# Mutating a minibinder against a bacterial four helix bundle protein

The target was a four helix bundle protein from bacteria.

Target sequence: MPYQSFKELRVWKEARDLAIKLYKETADGRFSKDFGLRDQVRRSAVSVASNIAEGYERNSTKDFVRFLLVAKGSLSELRTQLEIAHGVGYIEKKAFNGLDDQCTKIGAMLTRLIKARSSHSPIHPFTDSPERERLPEERP

Starting binder sequence: RRTVPLDDLTEEDLEGLLRLLDSAPDSPPYRAFRAVVERELAALRASGASEVTIEIDDEIKTAALALLDIARAIREDERRQ

Structure prediction before any mutation:
Amino acid sequence: MPYQSFKELRVWKEARDLAIKLYKETADGRFSKDFGLRDQVRRSAVSVASNIAEGYERNSTKDFVRFLLVAKGSLSELRTQLEIAHGVGYIEKKAFNGLDDQCTKIGAMLTRLIKARSSHSPIHPFTDSPERERLPEERP
Amino acid sequence: RRTVPLDDLTEEDLEGLLRLLDSAPDSPPYRAFRAVVERELAALRASGASEVTIEIDDEIKTAALALLDIARAIREDERRQ
């Protein structure tokens, strides 16, 4: 995995661009007046990008995977919200297909990154290297 | 825990960060960052200053820079239309 800034990651750039596009898609027309769905879409899109950035900077595979799985969850929420937006007529079929295709692309990239990070460790994925301070598993 | 500065933030930057932080992971560093942004936005509005530097936890630096970049990119894209 390259150590360059998260800003150079292809998957992060795709997530950033998706978030910008969705702010534009939700800025006009009937979609902009549905504050609930508009805000949910924007929130989900940003969550994808922010969790990718945070996960990239983690030293342990466990934390890296945890953040990227959260990003995948946010992406699934976004896809559902976009399906609803299309179904109620806020976005046209062509625009929806383009957005959904971007979501699929980001999801595939996330899956590949999780697999690549897990398979490069000489230590079993379930026994993280102790190079980081181990926090107690914290349980209330 | 060390803090690092996040420089040259305008009112629009702080407002954009707050909107994006609603979508950020729910963790102590992110909650602390949100609290700092809220406090500094209020102070900047009260003072009338045009920019502020805020101190953030070094642990959150990467995420804060990502969110700031996204917030600024959204504003810039809107201006170019």

All structures and binding effects described here were predicted by computer, not measured in a laboratory.

## Helix 3, helix 1 and the neighbouring loop

The first design, I74V in binder helix 3, was a poorer predicted binder than its parent, the starting sequence. I74 had rested against target I20 and Y23, whereas the valine version could not be placed reliably. The shorter side chain probably filled that hydrophobic patch less well.

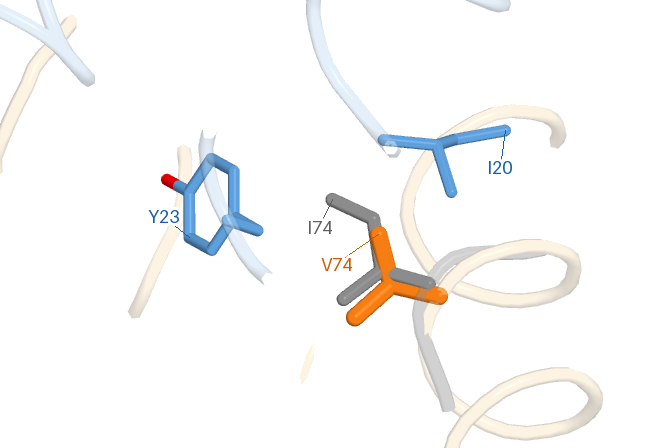
I74V, with the old side chain in gray, the new one in orange, and target I20 and Y23 in blue. Here and below, any dashes link polar atoms that lie close in one sampled model; the text counts only contacts that most of the models share.

D22E, in helix 1, was predicted to be tolerated. The aspartate had only grazed target R43, and the glutamate found no lasting partner. Mutations that brought no improvement, like this one, were not carried forward.

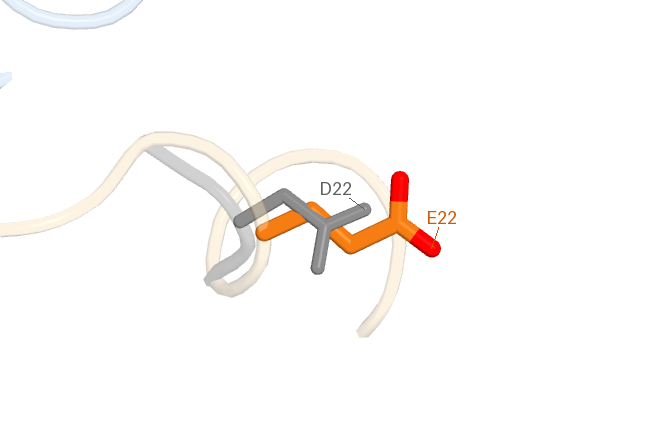
D22E, with the old binder overlaid on the new pose and no target residue near enough to draw.

The loop mutation P25Y left predicted affinity about the same. Proline had just brushed target N51, while tyrosine lay against target S47 and N51 and hydrogen bonded to S50, N51 and the S47 backbone. Such bonds may only repay the cost of stripping water from polar groups.

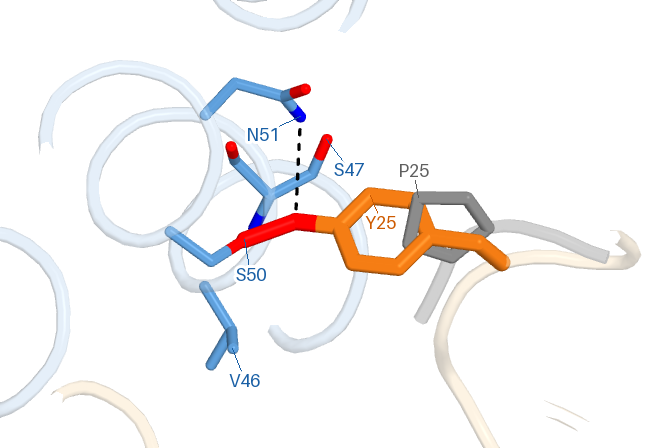
P25Y beside target V46, S47, S50 and N51, with the old binder overlaid on the new pose.

## Along helix 3

Predicted affinity fell with I70S. The isoleucine had leaned on target W12 and R16, and with serine no dependable binding arrangement emerged. A small polar group was probably a poor substitute beside an aromatic ring and the carbon stem of an arginine.

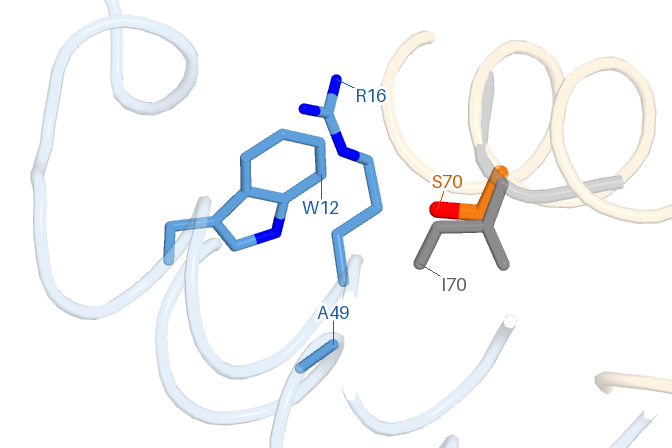
I70S near target W12, R16 and A49, with the variant overlaid on the earlier pose.

D77E was predicted to be advantageous, and this design became the parent. Glutamate preserved the aspartate's contact with target I20 and its salt bridge to target K24, and the extra methylene apparently let it lie against K24 as well. Elsewhere, binder L65 gained a contact with target Q4.

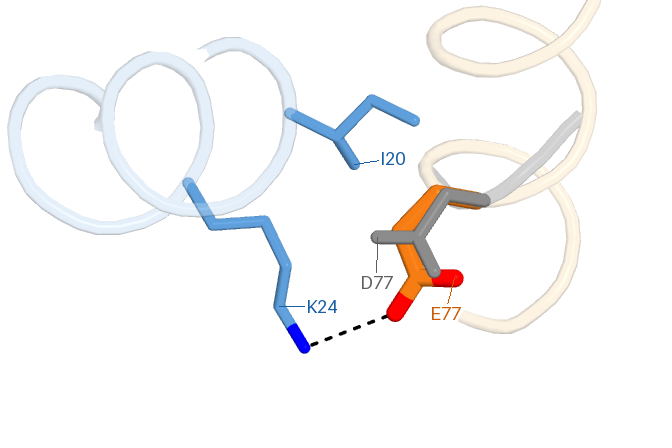
D77E with target I20 and K24.

With T62A the modelled interaction got stronger, and the mutation joined D77E in the parent. Alanine met target F6, A53 and E57, just as threonine had. Binder D69 gained packing against target R16, while binder L65 lost target Q4. The contacts gave no clear explanation, though a compact side chain without a hydroxyl to bury may have fitted more easily.

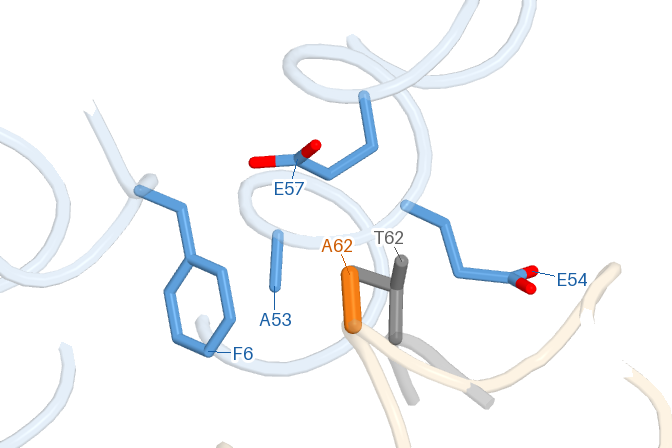
T62A with target F6, A53, E54 and E57.

I70K was predicted to be severely damaging. In this parent, I70 only skimmed target R16 and A49, yet the lysine design had no reliable bound structure. As with serine, hydrophobic character was lost, and a positive charge near target R16 plausibly added repulsion.

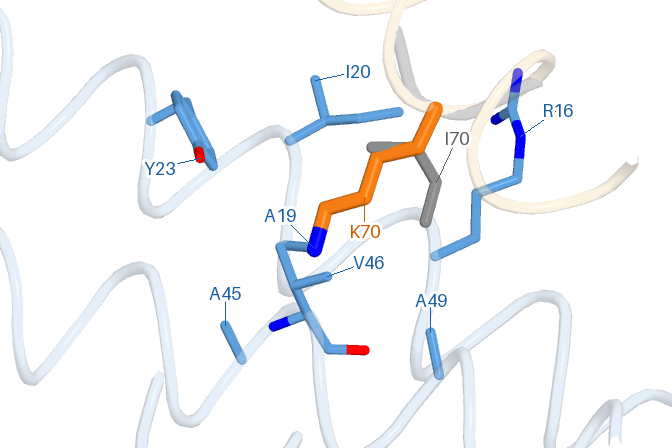
I70K among target R16, A19, I20, Y23, A45, V46 and A49, with the variant overlaid on the earlier pose.

E59D made little difference to predicted affinity. The glutamate's glancing contacts with target E54 and R58 gave way to a hydrogen bond between the binder backbone and R58. The charge was conserved, and side chain length seemed unimportant here.

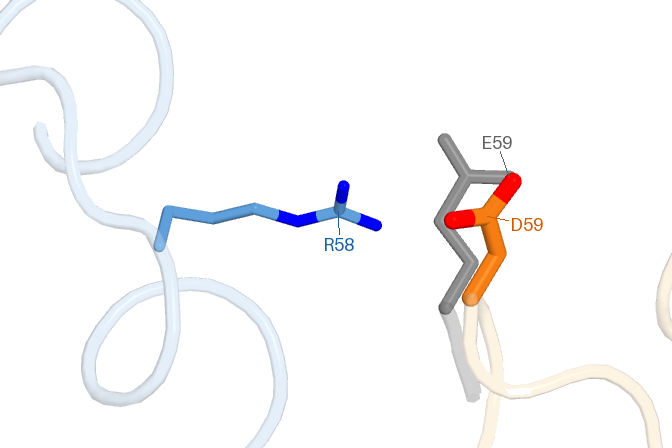
E59D with target R58.

## Where helices 1 and 3 meet the target

L20R, in helix 1, produced a poorer predicted binder. Leucine had sat against target Y23, and arginine kept that contact and added a hydrogen bond to it. The new bond probably could not offset placing a charge in largely hydrophobic surroundings.

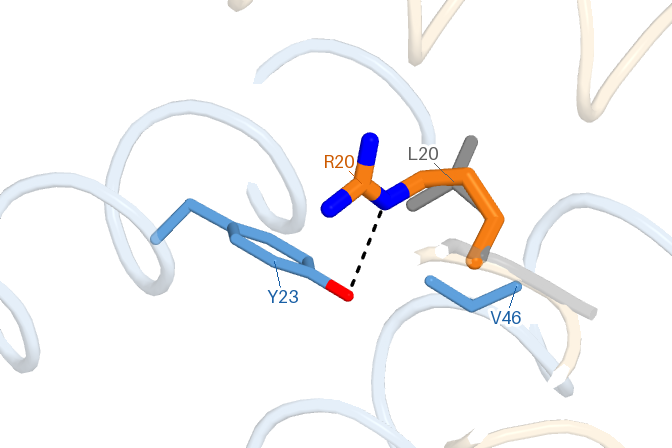
L20R with target Y23 and V46.

The modelled interaction got weaker with D69N in helix 3. Aspartate had formed salt bridges to target K7 and R16. Asparagine touched target K7 and W12 and hydrogen bonded to R16, but both salt bridges were gone. Because the two side chains are nearly the same shape, the lost charge was the likely cause.

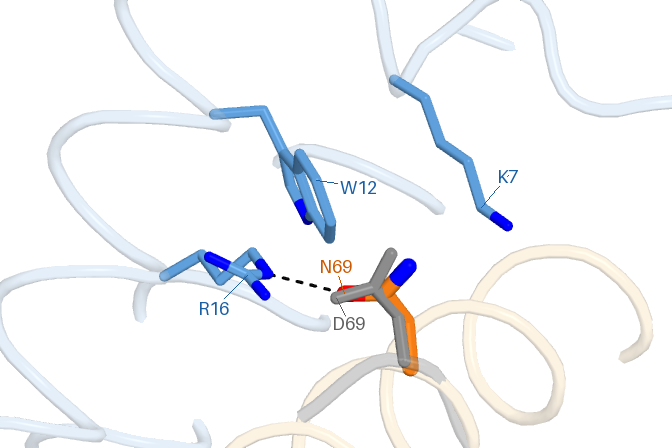
D69N with target K7, W12 and R16.

I60V, early in helix 3, was predicted to be tolerated. Both side chains made only marginal contact with target E54, so there was apparently little to lose by trimming a carbon. A new contact between binder L65 and target Y3 brought no evident benefit.

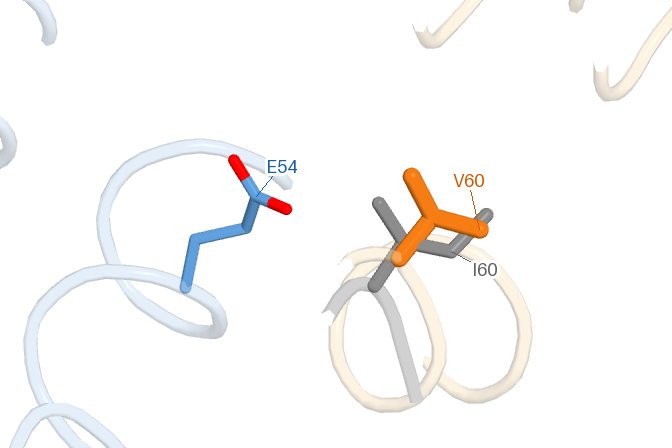
I60V with target E54.

Predicted affinity was lower for I74Y. Tyrosine retained the contacts with target I20 and Y23 and also reached K24, but binder A73 lost its packing against target I20, as did binder D69 against target R16. The bulky ring may have nudged the helix away. Together with I74V, this suggested a space sized for isoleucine.

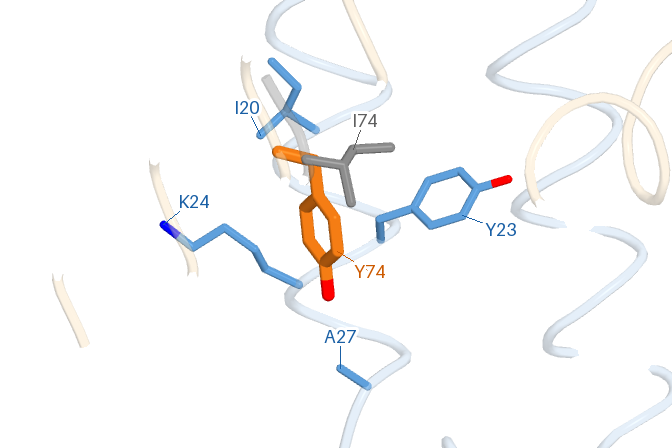
I74Y with target I20, Y23, K24 and A27.

R72E, also in helix 3, gave a far poorer predicted binder. The arginine had no persistent contact with the target, yet the glutamate design could not be positioned with confidence. Direct contacts did not explain this, although the charge reversal may have disturbed a helix already carrying D69 and E77.

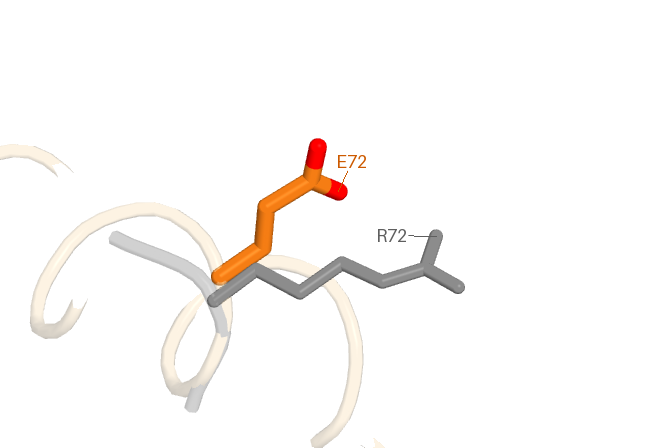
R72E, with no target residue near enough to draw.

L65K was predicted to be damaging. Lysine still lay against target F6, as leucine had, but binder D69 lost its packing against target R16. A flexible, charged side chain probably covered the aromatic ring less well than a branched hydrocarbon.

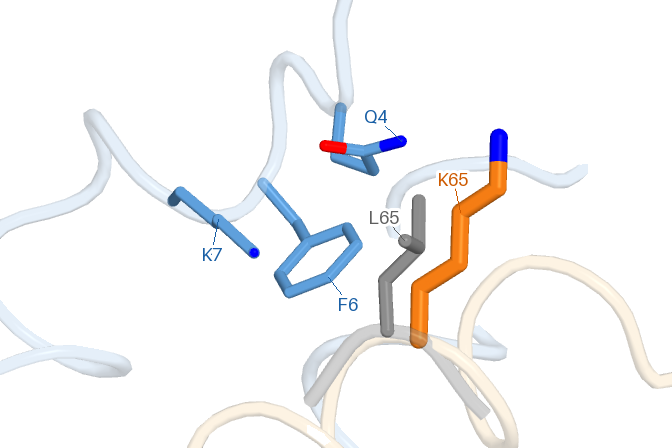
L65K with target Q4, F6 and K7.

## Helices 1 and 2

Predicted affinity rose sharply with L20I, which was added to the parent alongside T62A and D77E. The side chain's contact shifted from target Y23 to target V46, and binder S23 gained a hydrogen bond to Y23 and a contact with V46. Isoleucine branches closer to the backbone than leucine, and this change of shape may have seated helix 1 better.

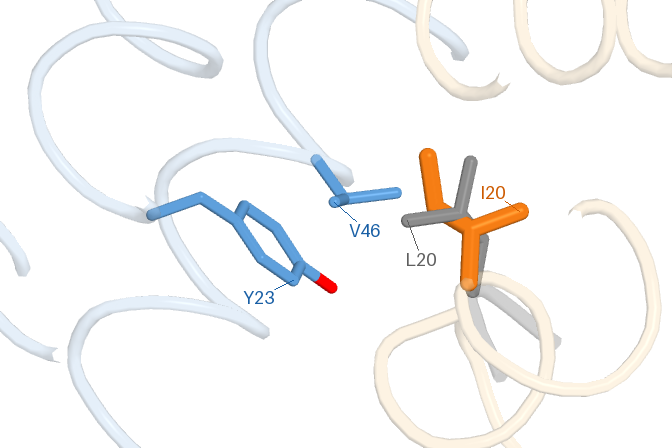
L20I with target Y23 and V46.

Y30P, in helix 2, left the modelled interaction about as strong as before. Tyrosine's hydrogen bond to target S50 disappeared, and proline made no stable contact. Binder S23 lost target R42 and V46, and binder A63 lost target E54. New contacts may have compensated, as binder A24 met target R43 and V46 and binder S27 met target S47. The parent kept Y30.

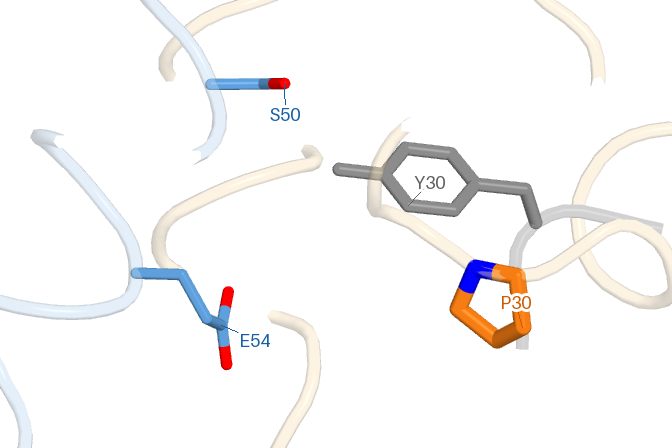
Y30P with target S50 and E54.

S23T lowered predicted affinity. Serine had hydrogen bonded to target Y23 and nestled against target R42 and V46, whereas threonine touched only target R43. Binder E77 also lost contact with target I20. The added methyl group may have left too little room for the hydroxyl to hold its place.

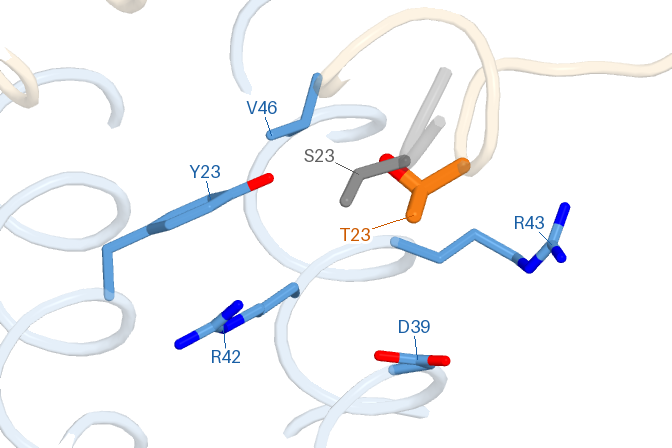
S23T with target Y23, D39, R42, R43 and V46.

With the binder mutation I20V, the modelled interaction got much weaker. Isoleucine had pressed against target V46, but valine scarcely reached either V46 or Y23. Both residues branch next to the backbone, so isoleucine's extra carbon appeared to be needed as well.

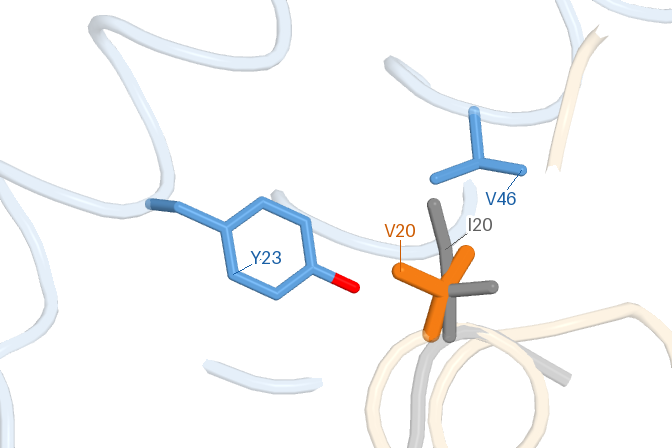
Binder I20V with target Y23 and V46.

## The whole interface

The best design combined L20I, T62A and D77E. It was a far better predicted binder than the starting sequence, and its interface was modelled with confidence.

Final binder sequence: RRTVPLDDLTEEDLEGLLRILDSAPDSPPYRAFRAVVERELAALRASGASEVTIEIDDEIKAAALALLDIARAIREEERRQ

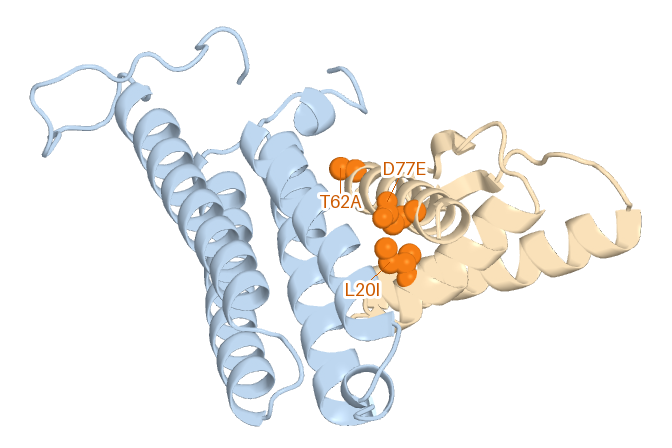
The final complex, with the target in pale blue, the binder in pale orange, and the side chains changed by L20I, T62A and D77E as orange spheres.

On binder helix 1, the predictions favored isoleucine at position 20 against target V46, and a small serine at 23 to hydrogen bond with target Y23. On helix 3, they favored alanine at 62 and leucine at 65 against target F6, isoleucine at 70 beside target R16, and isoleucine at 74 against target I20 and Y23. Acidic side chains suited the target's basic residues, with aspartate at 69 bridging to K7 and R16 and glutamate at 77 reaching K24. Binder K61, A63, A66 and A73 also lined the interface but were never varied.

The predictions disfavored positive charge at binder positions 20, 65 and 70, serine at 70, and shortening to valine at 20 or 74. They also weighed against extra bulk at 23 or 74, neutralizing D69, and reversing the charge of R72. The mutations tried at 22, 25, 30, 59 and 60 mattered little. Overall, predicted affinity depended more on closely fitted nonpolar side chains and well placed salt bridges than on simply adding hydrogen bonds.